# Interface edits in a minibinder against a YdhG-like protein

The target was a YdhG-like domain-containing protein from Hydrogenoanaerobacterium saccharovorans: MITNPKEELRAYSEIDGEKGESMANNKLVDEYINSKESPQRDWLLLFIDYMRTNYPQIEETISYQMPTYILEKGKNRNYIAFGTPNTHFTLHTMDFDYIQKFHEQYPSSGKGKGCVNVDYSDGDMHKELLHSIDEIIKRHFNRQ

The starting design was a 75-residue minibinder: MSLEEKVQEIIDKIKEAVELIQEITSIQKEIVKEIAKSPPDKKLVYETERKFDEIEDELITLGMMLEHVKEILEE

Modelled complex:
């Protein structure tokens, strides 16, 4: 029996397979994207397309006016969310240890406990944030 | 009021605060656009804008942490 993070995530998210309300959540995320201008919209499109393509089984919703991807509810609550305040793009998660290591490697990413900030002009950081998404998800589902 | 309901009351207040910060930053966005057209350097105005964005970021983290606390307490 061969499993990988995406296959395990699909089995894990089966609870959400019943209701058409997921279209409403996707519509709200699309409306959020369309309400933004460059550079905010460009960053949102990149990361939301990445989540939809590589992690389609992860629940997509809006929380705190941000596209939010729920990894788990309950005692092991975790998520990934994308914020677009005026001055920087923000990746939020409950993986505080990962965030701390990111800040140590990239001090310009701020000091937030649960988020990293990237100036919209720093497009080189796209790949670092995409890598962070993969690592946060891997770390969450490979824990015991 | 149960402990879970007290935590939810704080979460609701944090959500209200996030909405107020977003209203403030919407106004600040217009101010920054006007300054950028042809003004002298307005460093304090830009730093103020960034500070409110950072406050919003931290309020969101606190709200998410409290949602986690609430789920723990629901046992």

The site spanned the target's strands and loops. The binder's second helix ran from a polar patch (target N86, T87 and H88), across a more hydrophobic surface (target Y64, M66, Y79, H92, M94 and F96), to a basic loop (target K75 and R77). Its first helix touched target Y64 and N86. All structures and binding effects were computed, and none was tested experimentally.

## Mutant 1

The binder received D to Q at position 53, I to Y at 60 and M to I at 64. Predicted affinity was far lower. Originally, D53 hydrogen-bonded to target N86 and T87, while I60 and M64 flanked target Y64. The mutant could not be placed reliably, so its contacts were unknown, but disturbing both regions at once may have been too much.

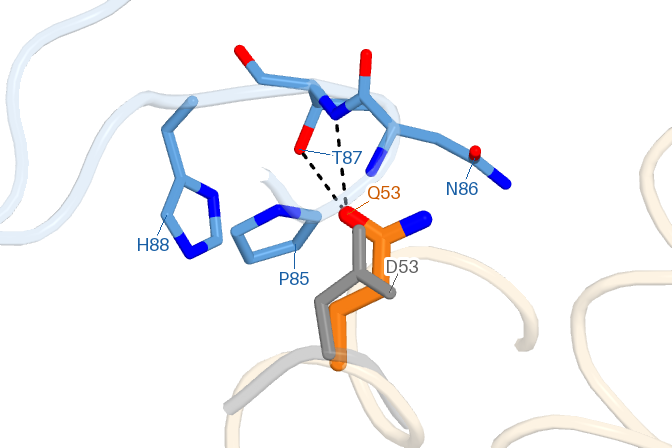
Binder D to Q at position 53 near target P85, N86, T87 and H88, with the old side chain gray, the new one orange and target residues blue. Each close-up shows one of several predicted models, with close polar atoms joined by dashes; the description keeps to bonds found in a majority of the models.

## Mutant 2

With D to I at position 57 and M to F at 65, predicted affinity was lower. The binder's D57 had hydrogen-bonded to target H88, which isoleucine's side chain cannot do, and its flexible M65 had rested on target M94, F96 and K113. No dependable binding geometry emerged to show how the replacements sat.

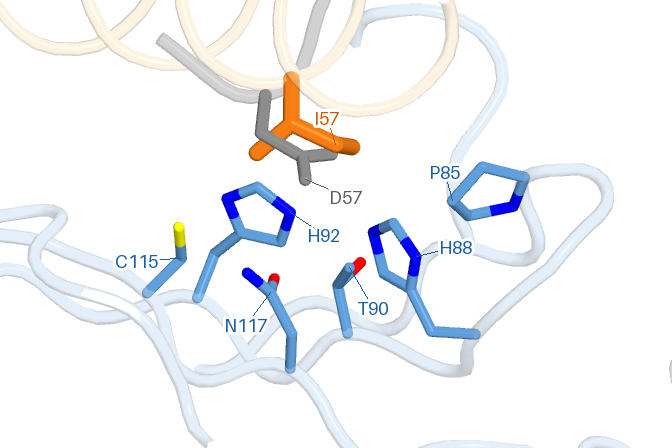
Binder D to I at position 57 near target H88, T90 and C115.

## Mutant 3

Three edits, E to Q at position 56, E to G at 58 and E to D at 67, left predicted affinity about the same. These binder glutamates had only grazed the target. The new D67 hydrogen-bonded to target Y64, while binder E75 stopped packing against target K75. The starting design was retained.

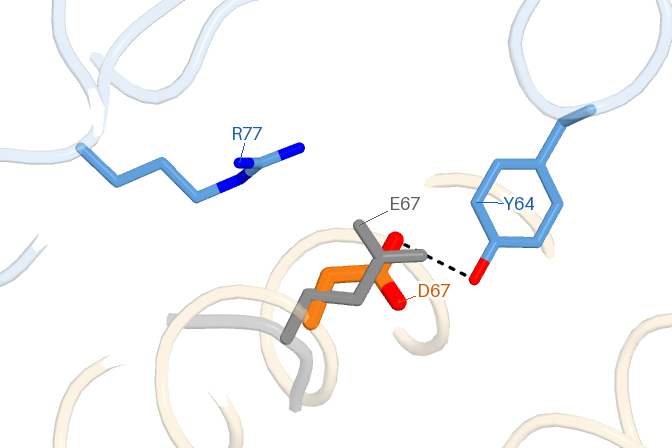
Binder E to D at position 67 near target Y64 and R77.

## Mutant 4

Combining V to W at position 18, T to Q at 25 and D to T at 57 lowered predicted affinity. The binder's larger W18 reached target Y64 and Q65. However, position 25 lost its backbone hydrogen bond to target N86, and position 57 its bond to target H88. Added packing apparently did not compensate for the other changes.

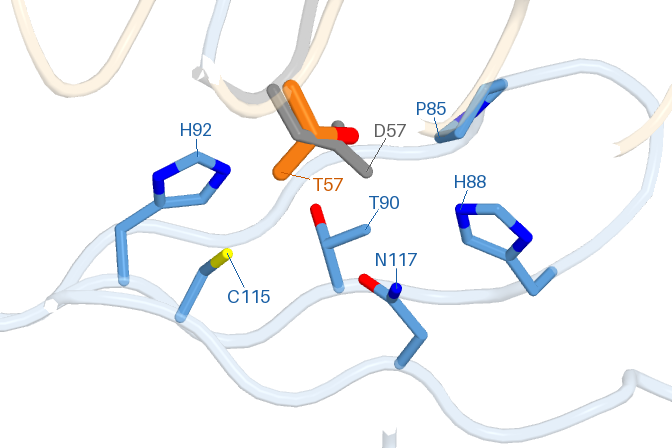
Binder D to T at position 57 near target H88, T90 and C115.

## Mutant 5

Predicted affinity was lower after T to S at position 61 and M to I at 64. Binder position 61 remained a marginal contact. The binder's I64 kept target Y64 and Y79 and added M94, which binder M65 lost. Binder D57 even gained hydrogen bonds to target T90 and N117, so the contacts offered no clear explanation.

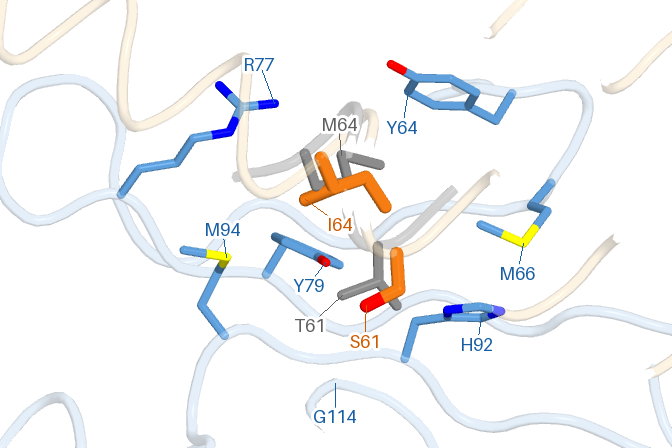
Binder M to I at position 64 and T to S at 61 near target Y64, Y79, H92 and M94.

## Mutant 6

E to A at position 58 and E to D at 75 produced essentially no change in predicted affinity and were not kept. Position 58 gave up only glancing contacts. The shorter D75 lost the salt bridge to target K75, against which binder I72 now packed. An exposed charge pair at the binder's end probably contributed little.

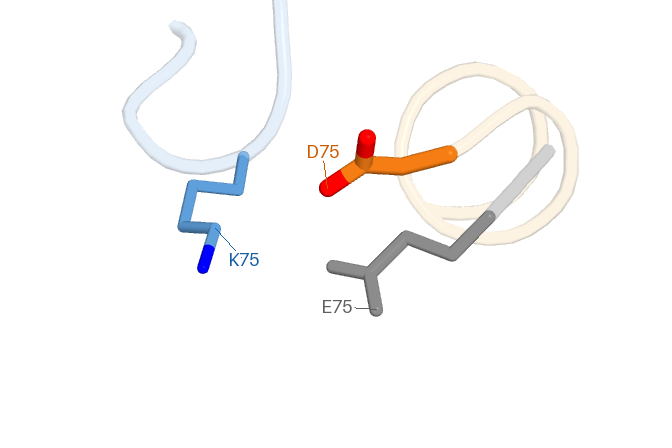
Binder E to D at position 75 near target K75.

## Mutant 7

This mutant carried V to I at position 18, D to S at 57 and E to D at 71. Predicted affinity was higher, and it became the best design so far.

The binder's I18 packed against target Y64, which valine had only brushed. Its small S57 gave up the hydrogen bond to target H88, and binder R50 formed one instead. Binder D71 retained the bond to the target's G74 backbone and the salt bridge with R77. Better packing or less buried charge at 57 may have helped, but no edit was isolated.

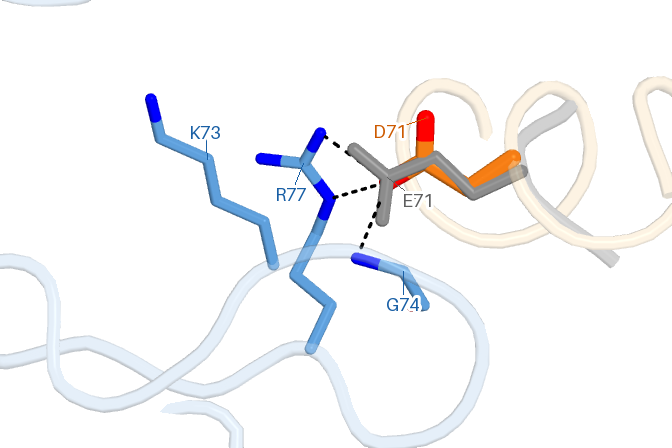
Binder E to D at position 71 near target K73, G74 and R77.

## Mutant 8

E to F at position 56, I to L at 60 and M to I at 65 gave far lower predicted affinity than mutant 7. The binder's F56 gained packing on target P85, L60 kept isoleucine's partners, and I65 lost target K113. Binder T25 and E49 both lost hydrogen bonds to target N86, suggesting that the reshaped side chains shifted how the helices sat.

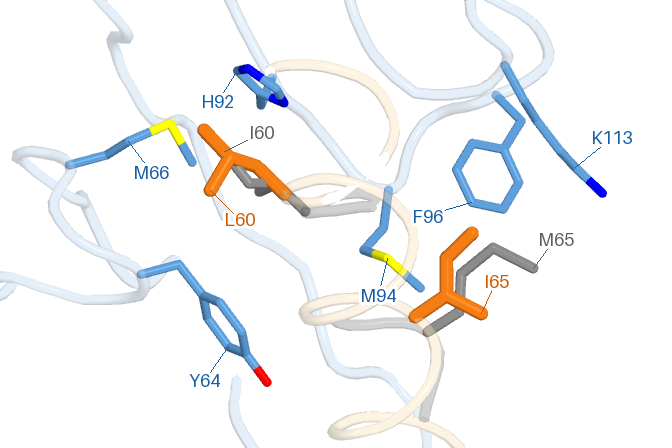
Binder I to L at position 60 and M to I at 65 near target Y64, H92, F96 and K113.

## Mutant 9

Predicted affinity fell with E to Y at position 54, S to T at 57 and E to D at 67. The binder's Y54 and T57 turned light touches into packing, on target N117 and on T90 and C115 respectively. However, the shorter D67 no longer reached target R77, and binder R50 lost its bond to target H88. Threonine's extra methyl may have crowded the strand surface.

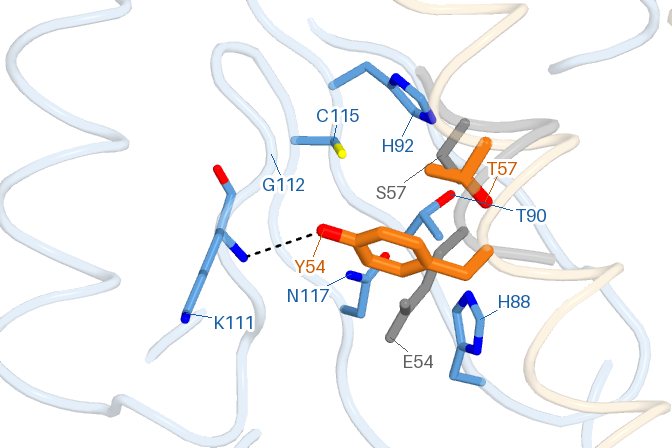
Binder S to T at position 57 and E to Y at 54 near target T90, C115 and N117.

## Mutant 10

The edits I to P at position 18 and R to K at 50 resulted in lower predicted affinity. Proline lost the contact with target Y64 and may have distorted the first helix, whose bonds to target Q65 and N86 disappeared. Lysine still lay against target T87, but lacked arginine's hydrogen bond to target H88 and salt bridge with D119.

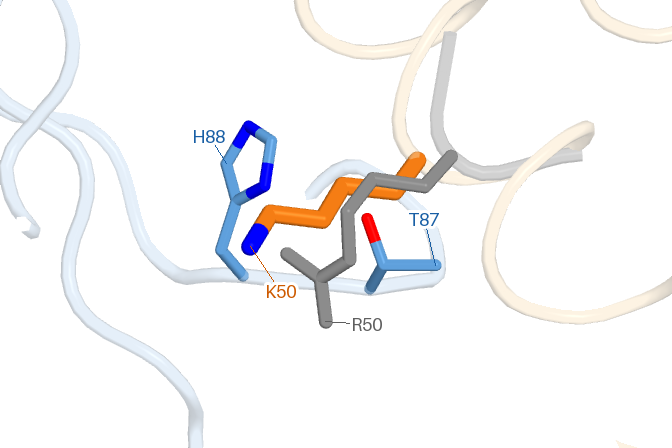
Binder R to K at position 50 near target T87 and H88, with the old binder superimposed on the new pose.

## Mutant 11

After E to D at position 56 and D to G at 71, predicted affinity was far lower. The binder's E56 had been peripheral, whereas D71 had held target G74 and R77. Glycine removes that carboxylate and favors helix fraying, making it the likelier cause, although the modeled placement was too uncertain to confirm this.

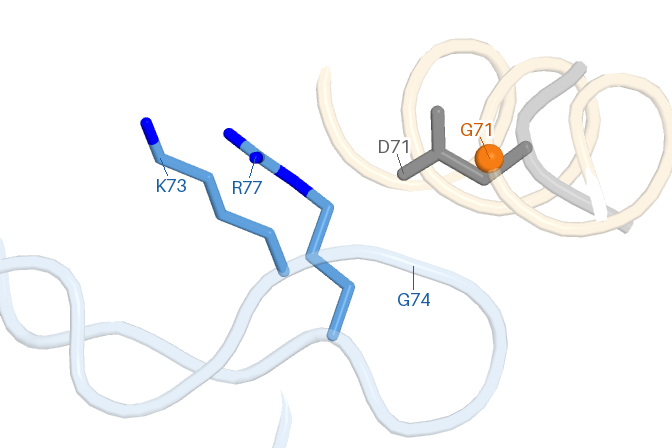
Binder D to G at position 71 near target G74 and R77.

## Mutant 12

R to K at position 50, E to K at 54 and E to M at 67 together reduced predicted affinity. The binder's K50 lost target H88 and D119 and only skimmed T87, while K54 lost glutamate's faint contacts. Its M67 preserved packing on target Y64 and R77 but not the hydrogen bond to Y64. These polar losses plausibly outweighed a new bond from binder K29 to target N86.

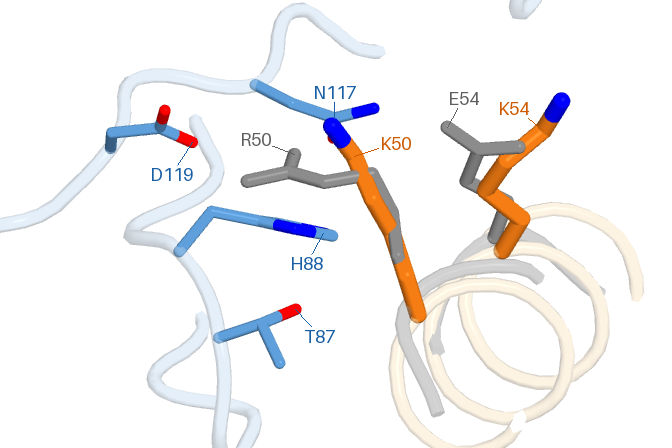
Binder R to K at position 50 and E to K at 54 near target T87, H88 and D119.

## Mutant 13

Pairing S to T at position 57 with M to F at 65 made predicted affinity far lower. Position 57 stayed in loose contact, while binder F65 kept target M94 and F96 but lost K113. Binder I60 lost target H92, and the bonds from binder T25 and E49 to target N86 vanished. The bulkier side chains may have displaced the helix.

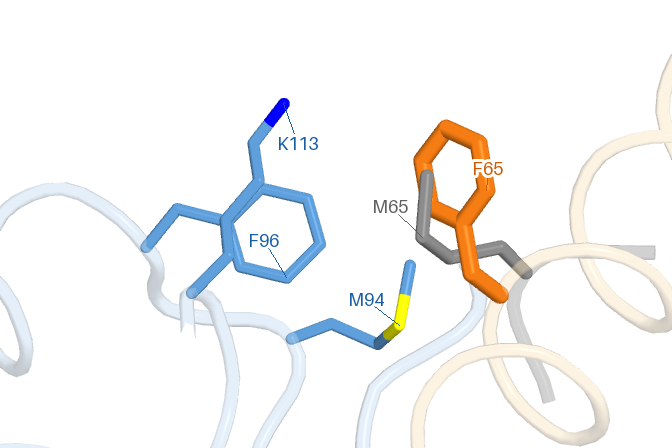
Binder M to F at position 65 near target M94, F96 and K113.

## Mutant 14

Predicted affinity was lower for E to R at position 56 with I to L at 60. The charge reversal merely exchanged a slight touch on target P85 for others on Y64 and Q65. Leucine contacted target Y64, M66 and H92, as isoleucine had. The contacts did not explain the decline, though side-chain shape at 60 may have mattered.

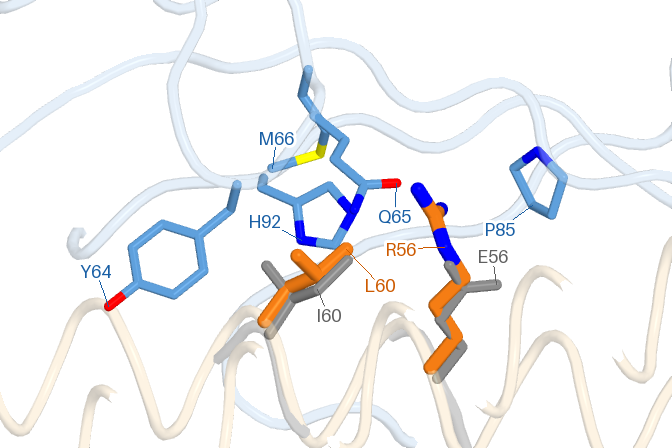
Binder I to L at position 60 and E to R at 56 near target Y64, Q65, M66 and H92.

## Mutant 15

R to N at position 50 and E to W at 67 caused a large drop in predicted affinity. The binder's N50 hydrogen-bonded to target T87 and H88 but could not replace the salt bridge with D119. Its W67 kept glutamate's contacts with target Y64 and R77, without the negative charge. Poorer charge matching at both sites was a possible cause.

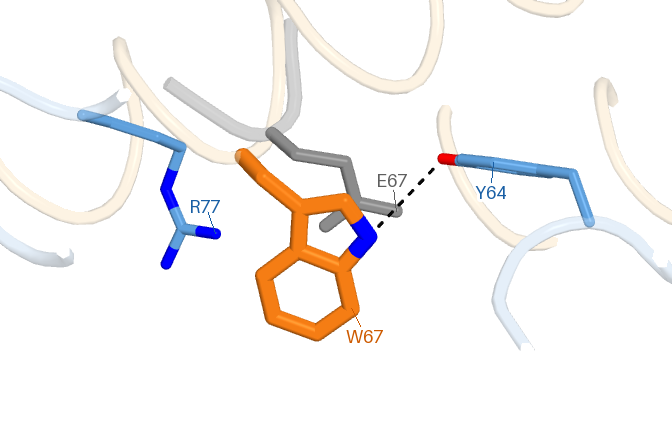
Binder E to W at position 67 near target Y64 and R77.

## Mutant 16

With I to K at position 10 and Q to N at 28, predicted affinity was higher, and this mutant replaced mutant 7 as the best design so far. Neither first-helix position contacted the target steadily, before or after. Binder Y46 gained packing and a hydrogen bond to the backbone at target T87, while binder E49 and R50 lost bonds to target N86 and H88. The benefit was presumably indirect.

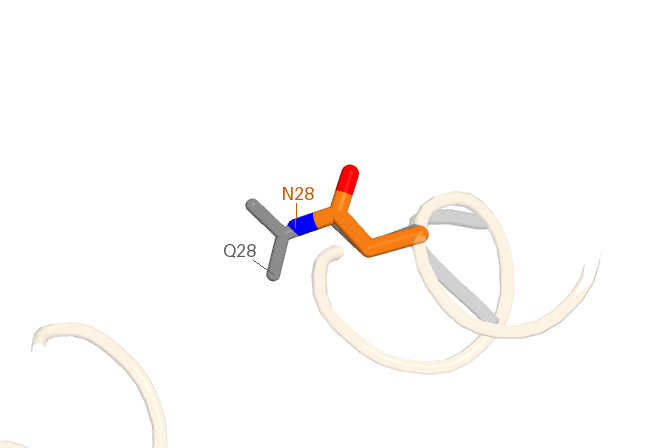
Binder Q to N at position 28, with no target residue close enough to be drawn.

## Mutant 17

D to W at position 53 and D to Q at 71 gave lower predicted affinity than mutant 16. Tryptophan spread across target H88, T90, H92 and C115 and bonded to H88 and N117, but abandoned aspartate's bonds to target N86 and T87. The binder's neutral Q71 kept target G74 but lost the R77 salt bridge. Broader contact apparently did not replace these specific polar interactions.

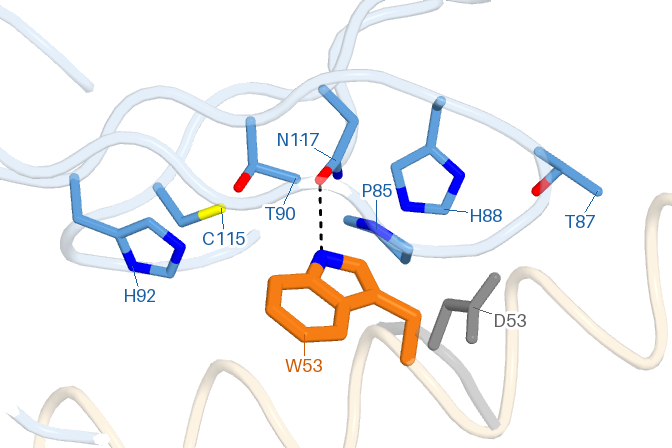
Binder D to W at position 53 near target T87, H88, H92 and N117.

## Mutant 18

P to G at position 39 and M to Q at 64 raised predicted affinity above that of mutant 16, and both were kept. Position 39, in a binder loop, had no stable target contact in either form. Glutamine preserved methionine's packing on target Y64 and Y79 and added a hydrogen bond to R77. An unbranched, polar-tipped side chain seemed to suit this spot, although the loop edit may also have contributed.

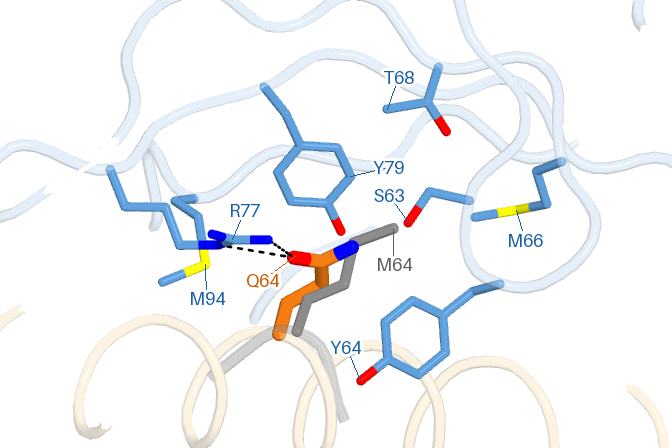
Binder M to Q at position 64 near target Y64, R77 and Y79.

## The final design and what the target favors

Mutant 18 was the best design overall: MSLEEKVQEKIDKIKEAIELIQEITSINKEIVKEIAKSGPDKKLVYETERKFDEIESELITLGQMLEHVKDILEE

It combined the edits of mutants 7, 16 and 18. Its modeled interface was confident, and its predicted affinity was far higher than the starting design's.

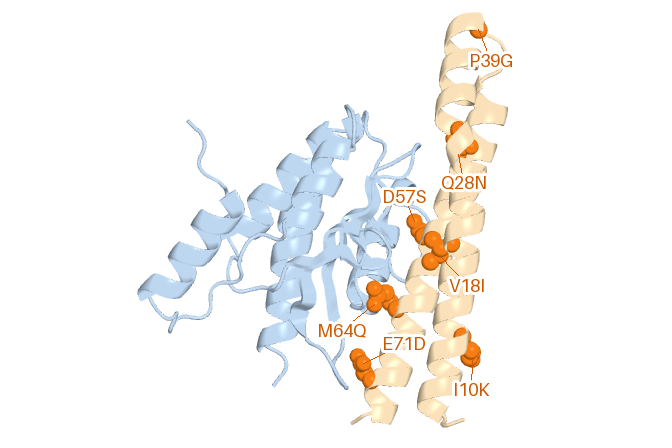
The final complex, with the target pale blue, the binder pale orange and side chains that differ from the start as orange spheres.

Because edits always came in groups, preferences at single positions remained inferences. At the polar patch, the predictions favored binder D53 bonding to target N86 and T87, supported by binder Y46, R50 and the T25 backbone. In the center, they favored binder I18 and I60 against target Y64, a small serine at 57, and flexible M65 against target F96 and K113. Toward the basic loop, they favored polar or acidic binder residues around target R77, namely Q64, E67, H68 and D71. Binder positions 58 and 75 tolerated the shorter side chains tried.

The predictions argued against β-branched residues at binder positions 57 and 64, proline at 18, removing the charge at 67 or 71, and the replacements tried for R50, D53, I60 and M65. Every mutant that introduced an aromatic residue had lower predicted affinity, even when it gained contacts.